A single tryptophan, the only one in its sequence, lies at one end of a leucine-rich patch on the helices of FliS, a bacterial flagellar secretion chaperone. This patch and its polar rim were the site for a designed nanobody. All structures and outcomes here were computed, and none was tested at the bench.

The target: MNQYGAKAYHKTSVETASKEKILLMLYEACIRNLKRCKLAMEQKNYAEKGMALGKAQDIINELSNSLNHEVGGDLSRQLEALYLHMFQTTTKANMDNDPTKIEHCIKLLETLYDGWKVAVAQIKPDAAKGIK

The starting nanobody, numbered sequentially rather than by an antibody scheme: QVQLQESGGGLVQAGGSLRLSCAASGTIGIIFSSGWYRQAPGKEREFVATILLFGITEYADSVKGRFTISRDNAKNTVYLQMNSLKPEDTAVYYCAVRPLSSFGRQYWGQGTQVTVSS

The two are predicted to dock like this:
Amino acid sequence: MNQYGAKAYHKTSVETASKEKILLMLYEACIRNLKRCKLAMEQKNYAEKGMALGKAQDIINELSNSLNHEVGGDLSRQLEALYLHMFQTTTKANMDNDPTKIEHCIKLLETLYDGWKVAVAQIKPDAAKGIK
Amino acid sequence: QVQLQESGGGLVQAGGSLRLSCAASGTIGIIFSSGWYRQAPGKEREFVATILLFGITEYADSVKGRFTISRDNAKNTVYLQMNSLKPEDTAVYYCAVRPLSSFGRQYWGQGTQVTVSS
Repeated sequence: MNQYGAKAYHKTSVETASKEKILLMLYEACIRNLKRCKLAMEQKNYAEKGMALGKAQDIINELSNSLNHEVGGDLSRQLEALYLHMFQTTTKANMDNDPTKIEHCIKLLETLYDGWKVAVAQIKPDAAKGIK
Repeated sequence: QVQLQESGGGLVQAGGSLRLSCAASGTIGIIFSSGWYRQAPGKEREFVATILLFGITEYADSVKGRFTISRDNAKNTVYLQMNSLKPEDTAVYYCAVRPLSSFGRQYWGQGTQVTVSS
């Protein structure tokens, strides 16, 4: 049903797994690493902070670079804007050691993740394999 | 089911201002994006401004610095403040809303005419 969301991303060489499941996994990993980054900031563990932030920002870049603007239309542009916002906000948070900016991005990602989970759940498995 | 009603359009002289409103009703939930698009006669509908989750905004280059999008979540209403209007801004302005629960569906208003005389 929510093919518009999936169409916002390029059809890549990853054809053996559901694009929607891969998208959800990227969100989960990004959230985990931002939570690690926040904790590291609070503990003044700057080596762990840098490593966790780097992983989270790599995932944000992957999400942004995987957008298919030829077919995604307004949605892909809007998602790109949100990803850019999160990249800039996490960069500022790192410079200032400000965990509230990290928490802001965690909440934004969790909100998006919940939206994707609903969209993915509405896809009917095995519809192409016949009627049950 | 989302219904959108635009208001605030009209005739204005170049250099003037207008404020458009778009009231949303129905079962909306969390809104991923609300925005404004416009269509001049004989042209394709074009993007004007969008307000996203957490208040993040985008503008078309042609309106940056002159137009401001905002929203009032309590009233489920999005606004477009249009300043320094030019004849080139003359168009029918449409409100669009995309609920978070359905990334694939964008709802549209009926449009409101904005006419900027030279």

In the starting model, the binder's CDR3 covered that tryptophan, W116, while F32 in CDR1 rested on target L75, Q78, L79, L82 and L112. CDR2 reached toward target H85 and H104, and framework residues met target D74 and R77. Each variant was built on the best design so far and compared with it.

The first replacement was Q106E, in CDR3, where the glutamine only grazed target D74. Given this change, the binder was predicted to bind far worse, and no reliable pose emerged. Glutamate keeps the shape of glutamine but adds a negative charge, which the nearby aspartate probably repelled.

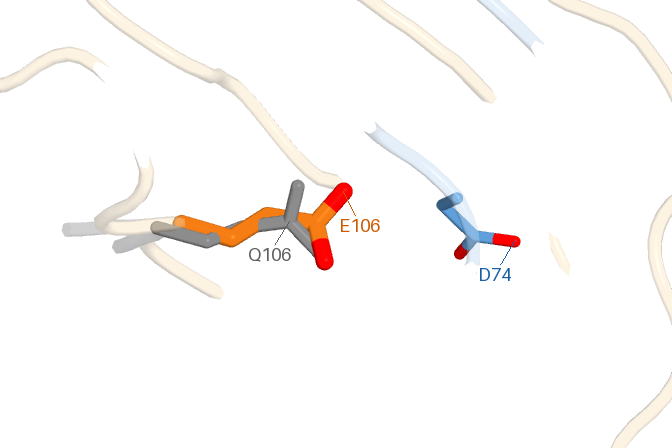
Q106E near target D74, with the old side chain gray, the new one orange and target residues blue, as in all the close-ups. Here and below, any dashes link polar atoms that lie close in one sampled model; the discussion ignores those that don't recur across predictions.

R98Y changed a CDR3 arginine that lay against target L75. The variant was expected to associate much less readily than the starting design. With no trustworthy pose to inspect, the cause was uncertain, but a rigid ring may be a poor substitute for a flexible, positively charged chain close to D74.

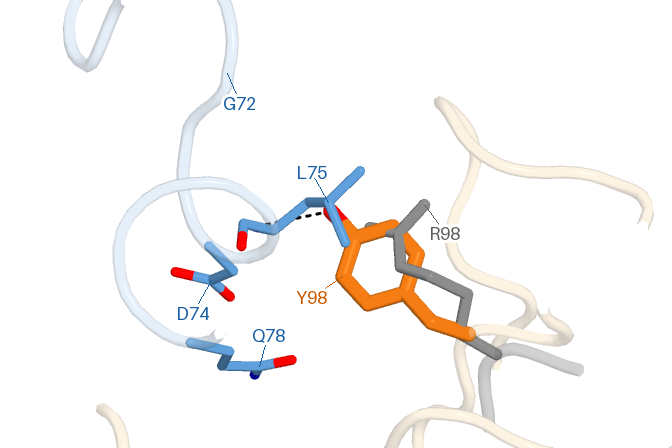
R98Y with target G72, D74, L75 and Q78.

F103W enlarged the CDR3 ring that touched target L75, G115 and W116. The binder's modelled engagement was impaired. The tryptophan kept W116, reached E20, L23, A119, V120 and I123, and hydrogen-bonded to the backbone of A119, but it left L75 and G115. The bigger ring may have fitted the original spot poorly, and a longer list of neighbors did not compensate.

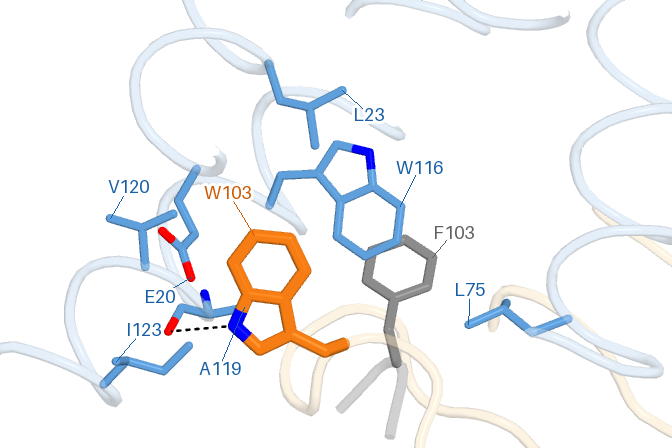
F103W with target E20, L23, L75, W116, A119, V120 and I123.

In CDR2, F54L replaced a phenylalanine resting on target H104, K107 and L108. The variant showed a loss in predicted affinity. Leucine held on to H104 and L108 but not K107, and binder I56 slipped off target L82. The broad aromatic face probably spanned this stretch of helix better.

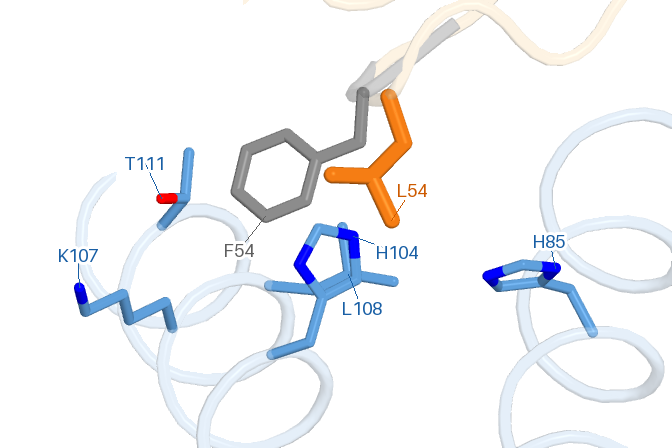
F54L with target H85, H104, K107, L108 and T111.

L52D altered a CDR2 leucine seated against target Q78 and L82. It severely compromised computed affinity, and the model could not place the binder with confidence. Pressing a carboxylate against a leucine would cost it its water with little in return, a likely source of the trouble.

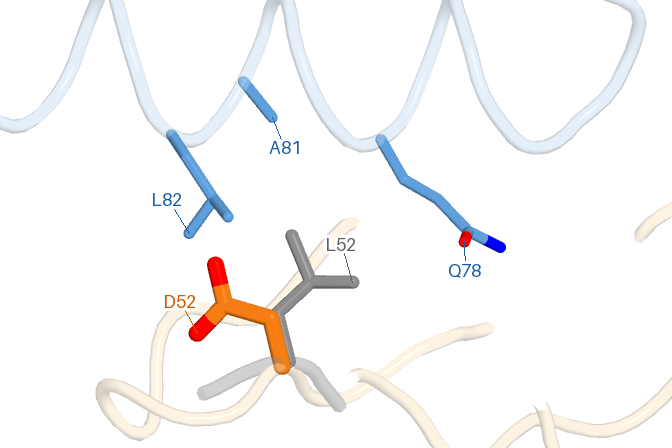
The L52D variant laid onto the earlier design's pose, with target Q78, A81 and L82.

Next door, L53F replaced a leucine that nestled against target L108, T111 and L112. The takeaway was that predicted binding deteriorated. Phenylalanine kept all those neighbors and added L82, so the contacts alone did not explain the result.

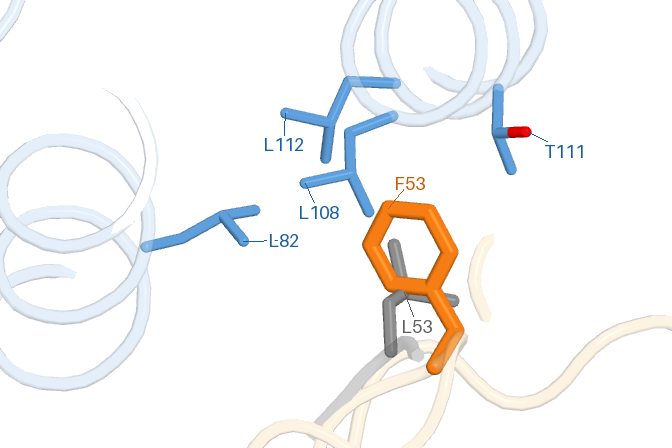
L53F with target L82, L108, T111 and L112.

G104L added a side chain to a CDR3 glycine whose backbone hydrogen-bonded to target N2. With it, the binder was predicted to bind far better. The leucine gave up that bond and lay against W116, A119 and A127, probably burying nonpolar surface that glycine could not cover. This became the best design so far.

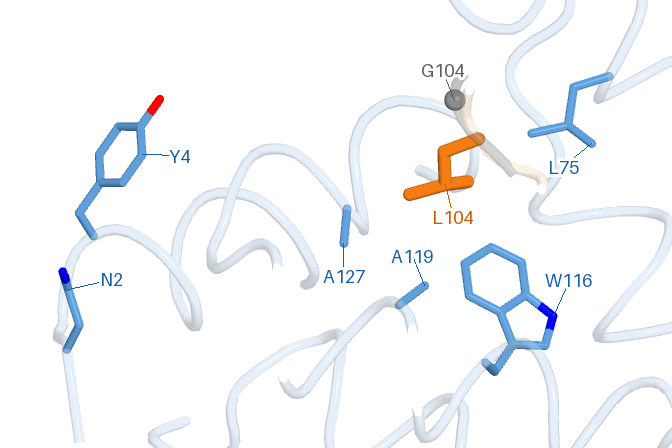
G104L with target N2, Y4, L75, W116, A119 and A127.

G55D changed a CDR2 glycine that had no lasting contact with the target. The variant was expected to associate more readily than the best design so far, and it was carried forward. The aspartate made no lasting contact either, although binder L104 now reached target I123 and binder Q106 hydrogen-bonded to D74. Any effect was presumably indirect, perhaps through the shape of the loop.

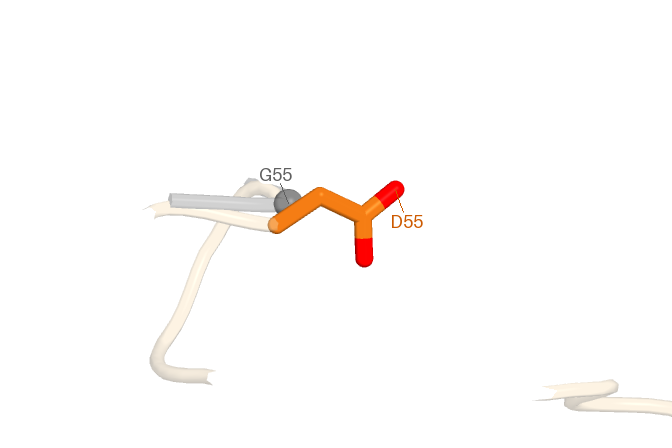
G55D, with no target residue close enough to be drawn.

L52Q/E58D/L100D combined changes in two loops. In CDR2, L52 touched target Q78 and L82, while E58 formed a salt bridge with R77 and touched A81. In CDR3, L100 lay on T111 and G115. Modelled engagement was badly impaired. Q52 hydrogen-bonded to the backbone of Q78 but lost L82, the shorter D58 lost its partners, and D100 kept only T111. Binder L53 also came away from L108 and T111. Lost nonpolar packing and the broken salt bridge were both plausible causes, and no single replacement could be blamed.

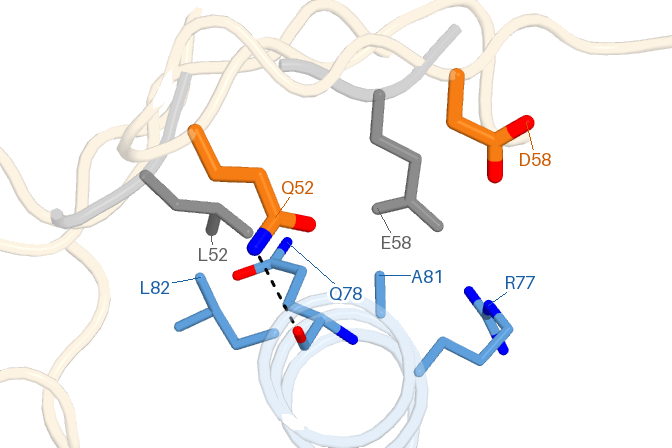
L52Q and E58D with target R77, Q78, A81 and L82.

L104K revisited the CDR3 leucine, which by then rested on target W116, A119 and I123. The result was a large loss in predicted affinity. Lysine merely brushed M1 and I123, and binder F103 lost G115. Its charged tip likely favored water over the greasy surface around the tryptophan.

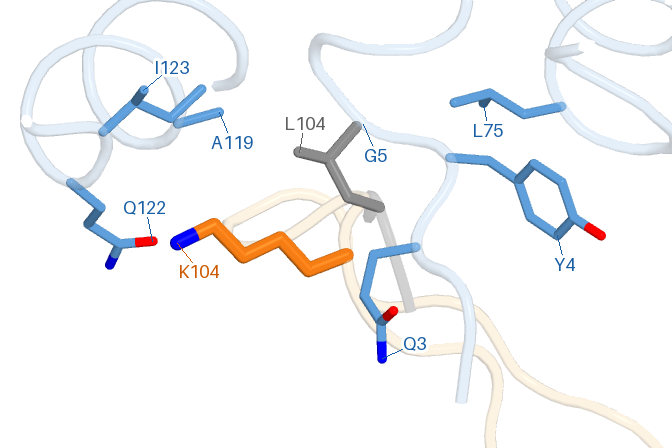
L104K with target Q3, Y4, G5, L75, A119, Q122 and I123.

S33Q/L52T/F103Y touched every CDR. Binder S33 hydrogen-bonded to target Q78, L52 sat against Q78 and L82, and F103 now lay on G115, W116 and A119. The combination heavily compromised computed affinity and left no dependable pose. The effects could not be separated, though this was another unfavorable variant with a polar residue at binder position 52.

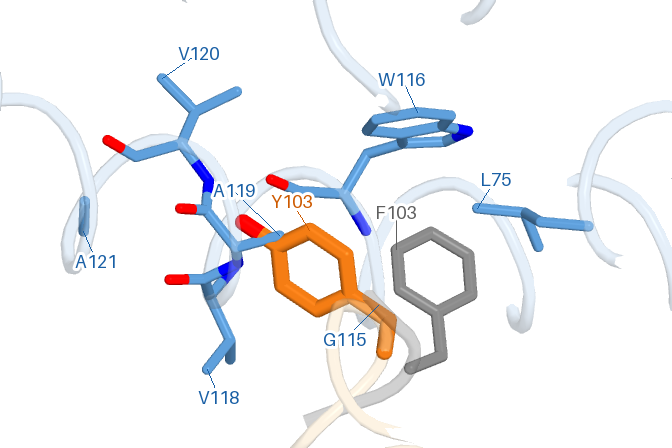
F103Y with target L75, G115, W116, V118, A119, V120 and A121, the variant laid onto the earlier design's pose.

L104G restored the original glycine in place of the leucine on target W116, A119 and I123, this time with D55 present. Here, predicted binding deteriorated sharply. Glycine made no persistent contact, and the bond from binder Q106 to target D74 disappeared. Together with the lysine result, this suggested that the position needed nonpolar bulk.

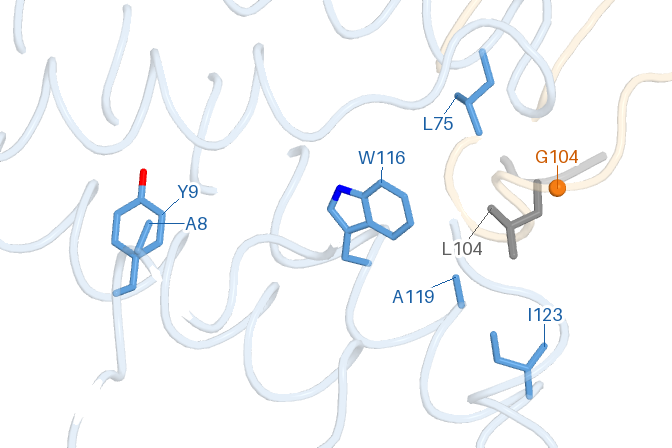
L104G with target A8, Y9, L75, W116, A119 and I123.

I56S replaced a CDR2 isoleucine lying against target L82 and H85. Given serine there, the binder was predicted to bind far worse. The serine found no stable partner and the pose shifted: binder F54 moved onto L82 and H85, F32 lost L75 and L112, and L52 lost L82. A nonpolar side chain here probably helped hold the whole binder in register.

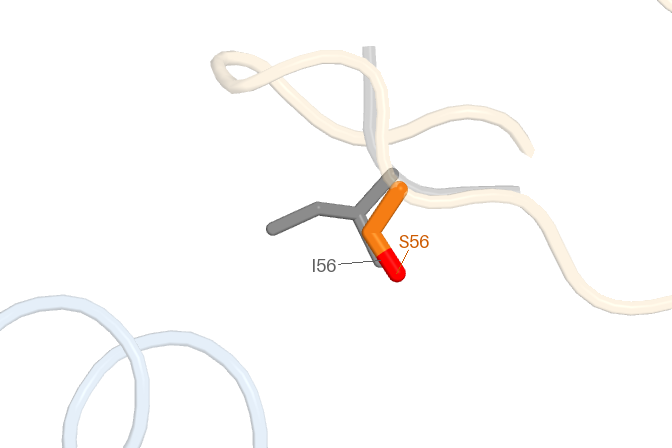
I56S, with the old binder laid onto the new pose and no target residue close enough to be drawn.

R98I returned to the CDR3 arginine, which at this stage both lay on target L75 and hydrogen-bonded to Q78. The variant was expected to associate much less readily. Isoleucine kept L75 but could not make the hydrogen bond, and binder L104 lost A119 and I123. As with tyrosine, a substitute apparently could not match arginine's pairing of a long carbon chain with a charged tip.

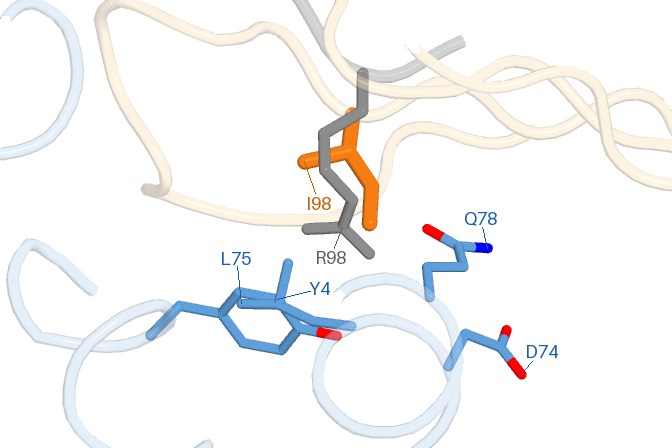
R98I with target Y4, D74, L75 and Q78.

I56V/S101Y/F103L changed the CDR2 isoleucine on target L82 and H85, a CDR3 serine that only skimmed V118 and Q122, and the phenylalanine on G115, W116 and A119. Modelled engagement was enhanced, and the replacements were kept. V56 preserved the isoleucine's contacts, Y101 spread over D114, G115 and V118, and L103 settled against L75 and W116. Wider coverage by the tyrosine and a snug fit for the leucine were plausible reasons, but none of the three was tested alone.

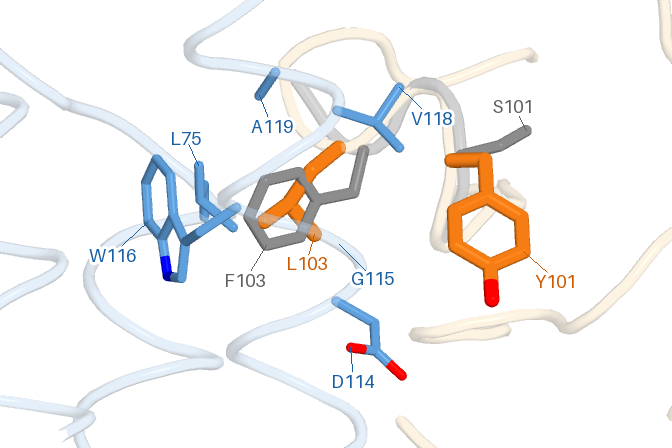
F103L and S101Y with target L75, D114, G115, W116, V118 and A119.

That variant, G55D/I56V/S101Y/F103L/G104L relative to the start, was the best overall. It was predicted to bind far better than the starting nanobody, with a confidently modelled interface.

Its sequence: QVQLQESGGGLVQAGGSLRLSCAASGTIGIIFSSGWYRQAPGKEREFVATILLFDVTEYADSVKGRFTISRDNAKNTVYLQMNSLKPEDTAVYYCAVRPLYSLLRQYWGQGTQVTVSS

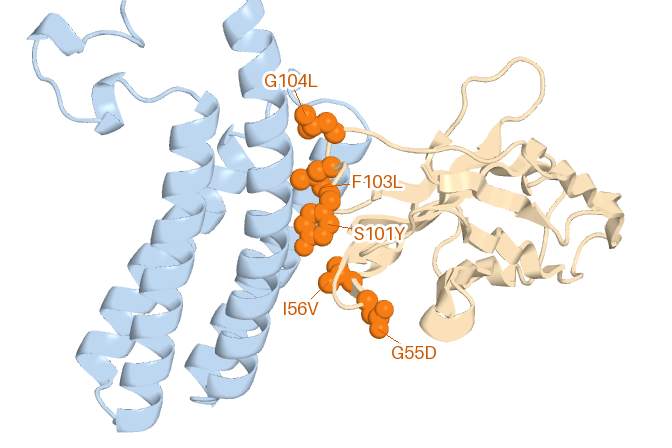
The whole final complex, with the target pale blue, the binder pale orange and the side chains that differ from the start shown as orange spheres.

For this target, the predictions favored well-fitted nonpolar side chains across the leucine patch and around W116. The clearest case was leucine at binder position 104, where glycine and lysine fared much worse. Leucine at 103 and tyrosine at 101 were favored as part of a combination. In CDR2, the preference was for leucine at 52 and 53, phenylalanine at 54, and isoleucine or valine at 56, together covering target L82, H85 and the helix from H104 to L112. Binder F32 and L100 also sat on this surface, though neither was varied alone.

At the polar rim, the predictions favored arginine at binder position 98, beside target L75 and Q78, and a neutral glutamine at 106, facing D74. The best design also retained S33 against target Q78 and E58 against R77, and carried an aspartate at 55 that helped without a steady contact. The computed outcomes argued against an acid at 106, polar residues at 52 or 56, and larger rings at 53 or 103, even when those rings touched more of the target.